# Designing a minibinder for a glutathione S-transferase family protein

Target, a glutathione S-transferase family protein: MIMMMLIARQRGTMMARHDNQRDERTAMELYTAGTGNGQRAAIAVNECGVACTMHVLNLAQGDQRKPDYLKINPTARIPTLIDPDGPGGQKLTLIQSWAILYYLAEKTGKLIPSDPAARARTYQWLGEAASDMAPTAQNIFFLGNRMPEKVPQSAIKFYEDRLVTQFRAADDQLARTPYLTGSEISIADLGLYPIYAGRKALIDGAGLSHVTAWGDRVGARPGVQKGMKLES

Starting binder: SFKEKFLKAIEKFLEEHGNFEFAKKLAEKELKKLKKSGGPSDDEKFVQSIIKQIDNLDDDDDVSPSILLKSLRK

Co-folded model of the target and the binder:
Amino acid sequence: MIMMMLIARQRGTMMARHDNQRDERTAMELYTAGTGNGQRAAIAVNECGVACTMHVLNLAQGDQRKPDYLKINPTARIPTLIDPDGPGGQKLTLIQSWAILYYLAEKTGKLIPSDPAARARTYQWLGEAASDMAPTAQNIFFLGNRMPEKVPQSAIKFYEDRLVTQFRAADDQLARTPYLTGSEISIADLGLYPIYAGRKALIDGAGLSHVTAWGDRVGARPGVQKGMKLES
Amino acid sequence: SFKEKFLKAIEKFLEEHGNFEFAKKLAEKELKKLKKSGGPSDDEKFVQSIIKQIDNLDDDDDVSPSILLKSLRK
């Protein structure tokens, strides 16, 4: 009893002092750009409500290859998050938009359901989005935008049909709940949204009306709108 | 002017096809022409800048042609 009361009192003082010190010295920093991955990380920052300096890089001008940025992320990719008060009170430099999304939600206690089953399904949908849907959308982009020679339209359609099939599973879920894991928005929704937005015409044109309604609902959020409109 | 005409050609191609590698090939062909004819140095630098900007867009699945298009007008 006394131990639990002392711990709670000490945690209360530590949290208040820690929060004040963070706000006064440094905010988090996000290096990003107007790509789907960059948008995902910016949405995470906005929706988790962390104090963060947003650095929008000009990728075409090679900002990601400048020496100052390469010291932060040697892979020359965005996004990169810097948390000056990471685990153990140590600075954390974190890459991968999916990892940044999870990290910010876990740190703030926002956008991950407390119910264990809903929490597990949040991770399930993040896995669907990151390991299946994102690579499928990437192949549509590669075949349409980056191949050195014109490819048959049937190759592009193969991956488009695959992406629609993957979104049909989301449509089935969203017929029953307004968000992927239930009545409340989670990082599953925010993680998937940039993939939907980047292929909106394809997905809406497939008649996935519950996904469309969900996309309107998620896209109407101010933090999402702000994260989708990154300009350098 | 050459710069405006060539920029419009690249912009139209990217808007219609969205293929960065084909746009790069167009720019590389034009650069060869300019070098062979002894054209203005500024025109060569402009075309080289387009090629460099396309190369700087290291591909991820989310790079919209609009990122390149906005940069070309700066």

All structures and binding changes here are computed predictions, unconfirmed by measurement.

## E21W/L57M/D62N/I67M

Problem: Binder E21 forms a salt bridge with target R146, L57 rests on target L59 and A60, D62 hydrogen-bonds to the target backbone at G36 and N37, and I67 grazes target G34. What does E21W/L57M/D62N/I67M do?

Solution: The variant is predicted to bind more weakly, so the start remains the running best. Its placement is uncertain, though losing the salt bridge may contribute.

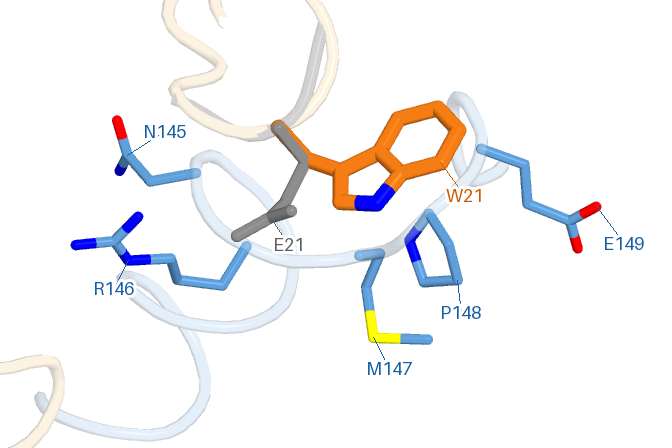
E21W near target R146, M147 and P148, with the old side chain gray, the new one orange and target residues blue. Dashes in these pictures mark polar contacts in a single prediction; a bond that most other predictions lack is treated as absent in the text.

## F20Q/F22V/D55W/L57Y

Problem: Binder F20 lies against target F141 and R146, F22 against target P148 to K150, and L57 against target L59 and A60, while D55 brushes target R65. How does F20Q/F22V/D55W/L57Y fare?

Solution: It is expected to be a much weaker binder and is dropped. No reliable pose emerges, but altering three hydrophobic contact residues plausibly spoils the fit.

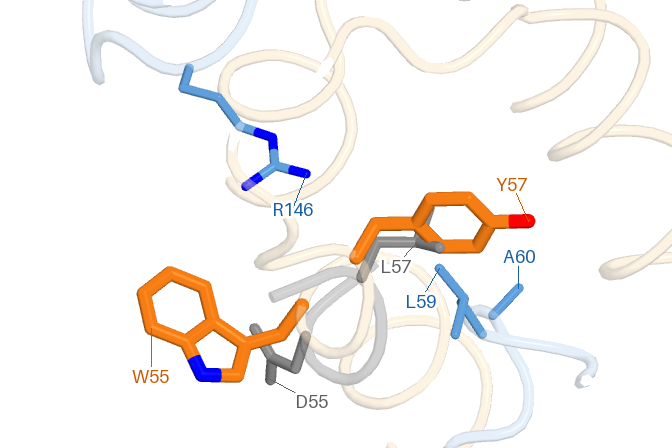
L57Y and D55W with target L59, A60 and R146.

## D59P/D62E

Problem: In the binder loop between helices 3 and 4, D59 grazes target R77, and D62 contacts target T35 to N37. What follows from D59P/D62E?

Solution: The pair is predicted to strengthen binding and is carried forward. E62 now meets target F141 and forms a salt bridge with target R199, perhaps through its longer reach. P59 brushes target F141 and R146 and may stiffen the loop, where binder D60 gains a backbone hydrogen bond to target Q138.

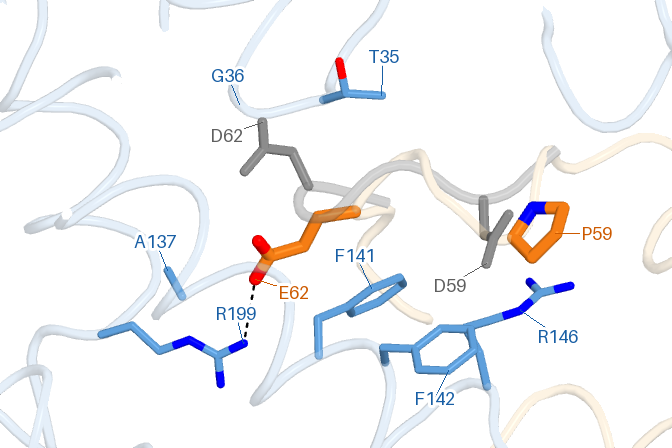
D62E and D59P with target T35, F141, R146 and R199.

## E21K/N56G

Problem: Binder E21 pairs with target R146, while N56, in helix 3, hydrogen-bonds to target A60, Q64 and R65. How does E21K/N56G affect the complex?

Solution: It is predicted to destabilize the complex greatly, and the running best stands. The pose is unresolved, but lysine could repel target R146 and glycine could loosen the helix.

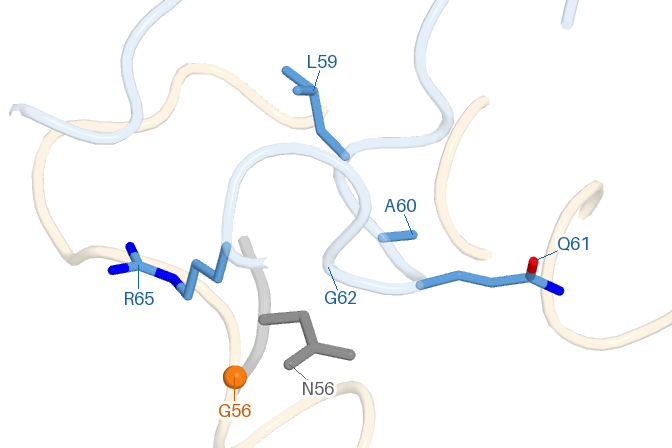
N56G with target A60, G62 and R65.

## E30K/D60V

Problem: Binder E30, in helix 2, has no lasting target contact, and the backbone of loop residue D60 hydrogen-bonds to target Q138. What does E30K/D60V change?

Solution: It is expected to enhance affinity and becomes the running best. K30 stays off the interface and V60 only skims target R77 and Q138. However, binder P59 settles on target F142, and binder I54 and S71 gain hydrogen bonds to target R146 and N58, respectively. A less acidic loop may sit better.

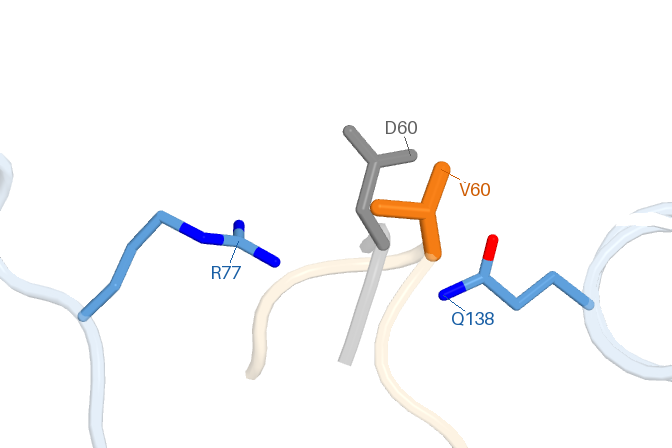
D60V with target R77 and Q138.

## L57M/I67M

Problem: Binder L57 rests on target L59 and A60, and I67, in helix 4, on target G34. What is the effect of L57M/I67M?

Solution: This variant is predicted to bind more weakly and is set aside. M57 keeps leucine's contacts and M67 adds target L59, but binder P59 leaves target F142. Flexible methionines may cost more to hold in place.

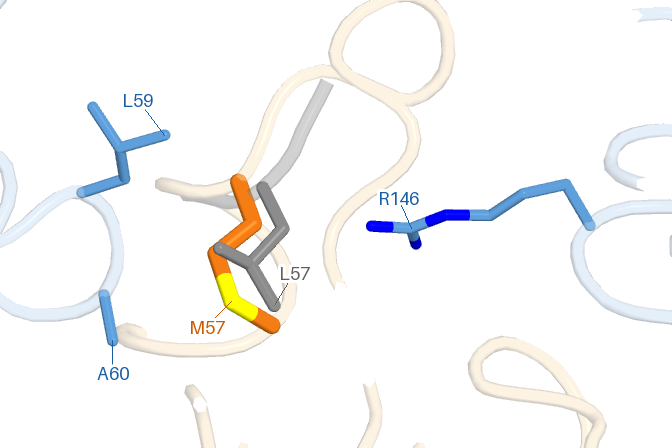
L57M with target L59, A60 and R146.

## D58Q/E62F

Problem: Binder loop residues D58 and E62 form salt bridges with target R77 and R199, respectively. How does D58Q/E62F compare?

Solution: It is expected to reduce affinity sharply and is discarded. Q58 merely brushes target R146, while F62 lies against target R199. Both salt bridges vanish, suggesting that charge pairing with these arginines matters.

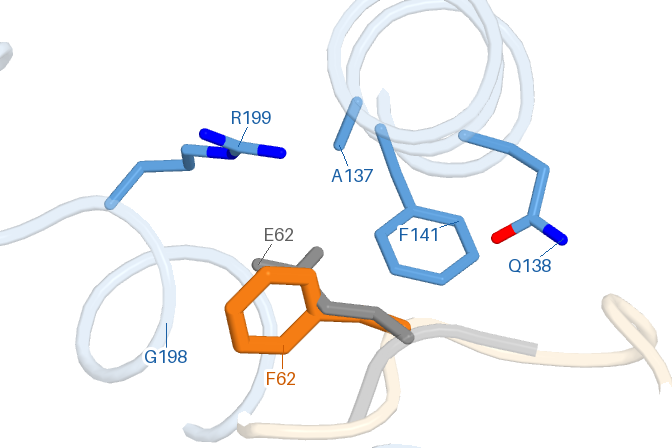
E62F with target Q138, F141 and R199.

## F20W/Q53H/N56D/I67T

Problem: Binder F20 touches target F141 and R146, Q53 and N56 meet target A60, and I67 meets target G34. What happens with F20W/Q53H/N56D/I67T?

Solution: A far weaker binder is expected, leaving the running best unchanged. Without a dependable pose the cause is unclear, although aspartate cannot replace asparagine as a side-chain hydrogen-bond donor.

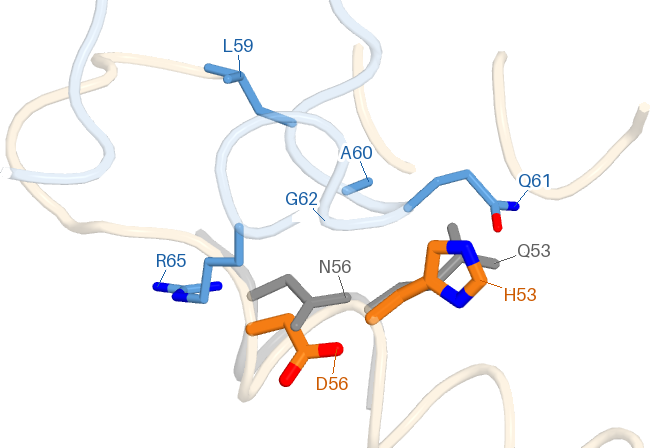
N56D and Q53H, laid onto the earlier design's pose, with target A60, Q61 and R65.

## F22L/I67Q

Problem: Binder F22, in helix 2, covers target P148, E149 and K150, and I67 touches target G34. What does F22L/I67Q do?

Solution: The variant is predicted to bind more tightly and becomes the running best. L22 contacts only target K150, while Q67 hydrogen-bonds to the backbone of target G34, which may suit an amide. New contacts, including binder D61 against target L59, apparently outweigh losses such as the bridge from binder E62 to target R199.

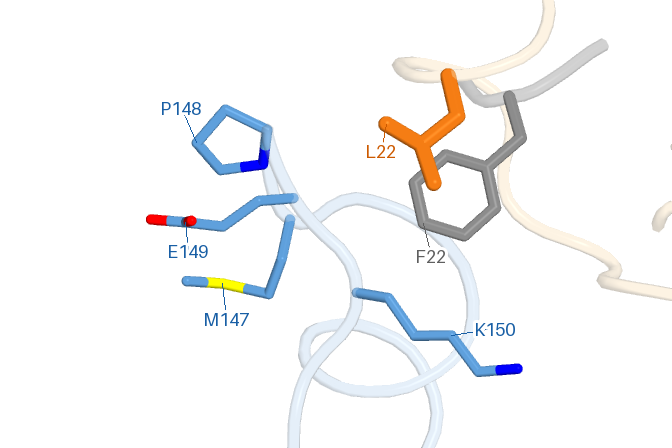
F22L with target P148, E149 and K150.

## F20Y/P59V

Problem: Binder F20 contacts target N145 and R146, and P59 sits against target F142 and R146. How does F20Y/P59V fare?

Solution: The pair is predicted to weaken binding and is not kept. Y20 adds contact with target F141, but V59 loses target F142. Proline's packing and rigidity may matter more than the added aromatic contact.

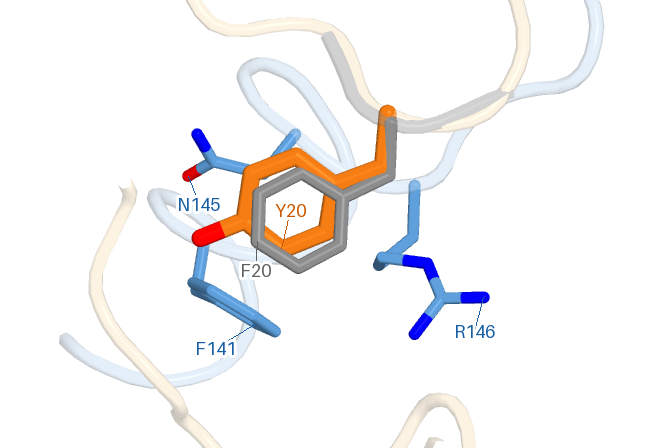
F20Y with target F141, N145 and R146.

## E21W/K25R

Problem: In binder helix 2, E21 pairs with target R146, and K25 hydrogen-bonds to the backbone of target P148. What follows from E21W/K25R?

Solution: Reduced affinity is expected, so the running best stays. W21 lies on target P148 and E149 without a salt bridge, R25 finds no steady partner, and binder D61 loses its bridge to target R77. Bulk seems a poor substitute for these polar links.

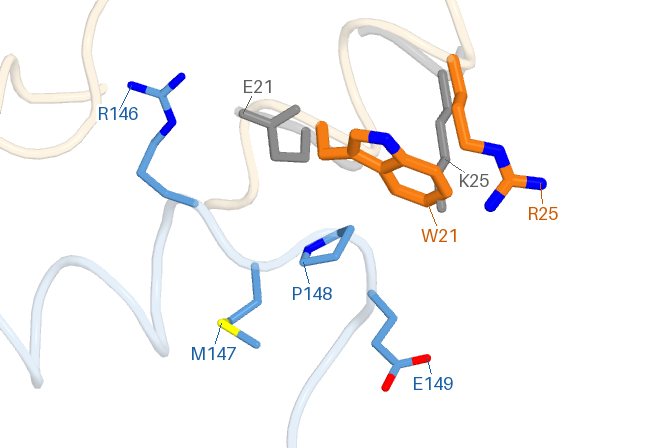
E21W and K25R with target R146, P148 and E149.

## G18I/K74E

Problem: Binder loop residue G18 hydrogen-bonds through its backbone to target N145, and terminal K74 grazes target N58 and S232. What does G18I/K74E change?

Solution: It is predicted to destabilize the complex markedly and is dropped. I18 keeps the hydrogen bond and E74 skims target Q61, so the contacts do not explain the result. The loop may need glycine's backbone freedom.

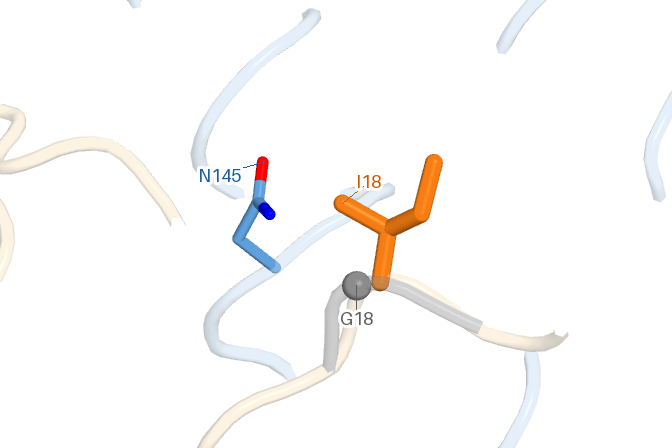
G18I with target N145.

## F20L/E62P

Problem: Binder F20 contacts target N145 and R146, while E62 hydrogen-bonds to target Q138 and leans on target F141. How does F20L/E62P compare?

Solution: This variant is predicted to bind much more weakly and is discarded. L20 retains its partners, but P62 touches only target F141, and binder V60 also loses its hydrogen bond to target Q138. Proline here may distort the loop besides removing a polar group.

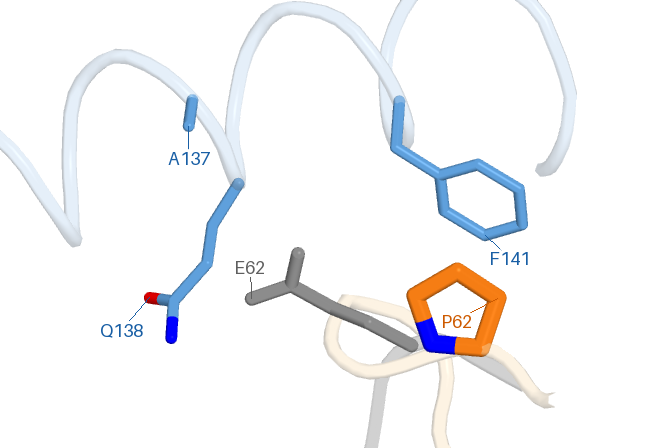
E62P with target A137, Q138 and F141.

## K12E/H17E/S49N/V60A

Problem: Binder K12 and S49 lack steady target contacts, H17 in helix 1 brushes target G144 and K150, and V60 contacts target R77, Q138 and F142. What happens with K12E/H17E/S49N/V60A?

Solution: These substitutions are predicted to stabilize the complex and are carried forward. E17 forms a salt bridge with target K150, while E12 and N49 stay off the interface. Binder A60 keeps the backbone hydrogen bond to target Q138, and its smaller size may let binder D61 settle against target R77. Either gain could contribute.

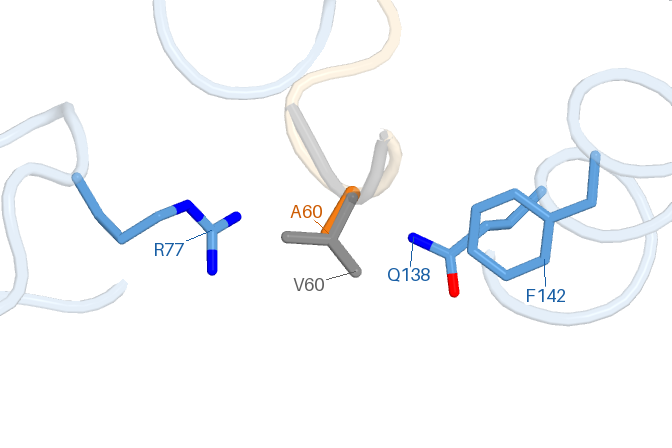
V60A with target R77, Q138 and F142.

## G18S/E62S/V63K/S71Q

Problem: Binder G18, E62 and S71 hydrogen-bond to target N145, Q138 and Q61, respectively, and V63 rests on target L59. What is the effect of G18S/E62S/V63K/S71Q?

Solution: The set is predicted to weaken binding substantially and is not kept. Its placement is unreliable, but S62 may be too short to reach target Q138, and K63 may put charge against a hydrophobic surface.

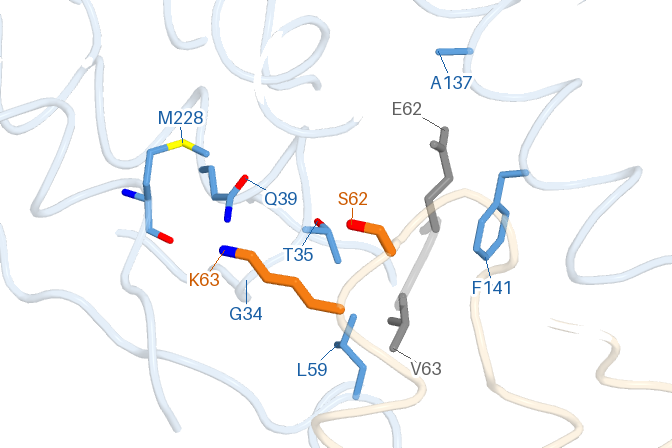
E62S and V63K, laid onto the earlier design's pose, with target L59, A137 and F141.

## G18L/E21D/Q53H/E62K

Problem: Binder G18, E21, Q53 and E62 engage target N145, R146, A60 and Q138, respectively. How does G18L/E21D/Q53H/E62K fare?

Solution: It is expected to be a much weaker binder, and the running best holds. No trustworthy pose is available, though shortening one acid and reversing another's charge could disrupt their polar contacts.

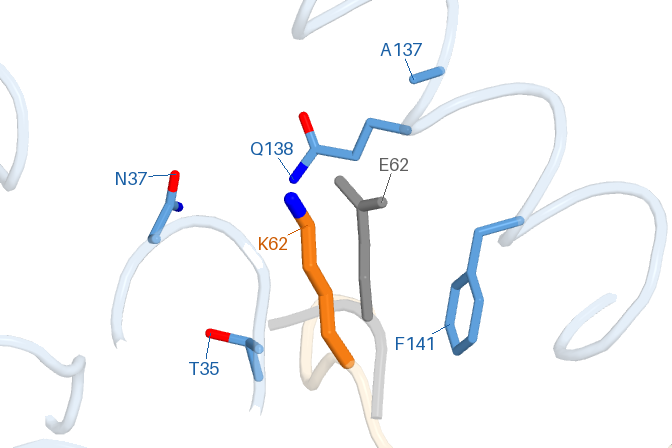
E62K with target N37, Q138 and F141.

## What the predictions favor

The overall best design carries K12E/H17E/F22L/E30K/S49N/D59P/D60A/D62E/I67Q and is predicted to bind far more tightly than the start, with a confidently modelled interface.

Final binder: SFKEKFLKAIEEFLEEEGNFELAKKLAEKKLKKLKKSGGPSDDEKFVQNIIKQIDNLDPADEVSPSQLLKSLRK

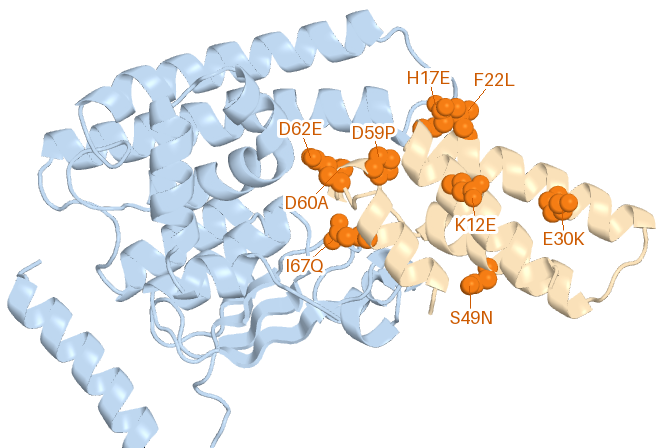
The whole final complex, target pale blue and binder pale orange, with side chains that differ from the start as orange spheres.

Because every variant combines substitutions, preferences at single positions are inferences. Along target N145 to K150, the predictions favor binder glutamates at 17 and 21 for salt bridges, glycine at 18, phenylalanine at 20 for packing and lysine at 25 for hydrogen bonding.

Around target L59 and A60, they favor the binder's N56 amide and hydrophobic L57 and V63. The binder loop does best with acids at 58 and 61 beside target R77, proline at 59 against target F142, a small uncharged residue at 60, and glutamate at 62 reaching target Q138. In helix 4, polar Q67, K70 and S71 meet target G34, E231 and Q61, respectively.

The predictions disfavor combinations that remove the binder's acids at 21, 58 or 62, replace its G18, F20 or N56, or exchange its L57 for methionine or tyrosine.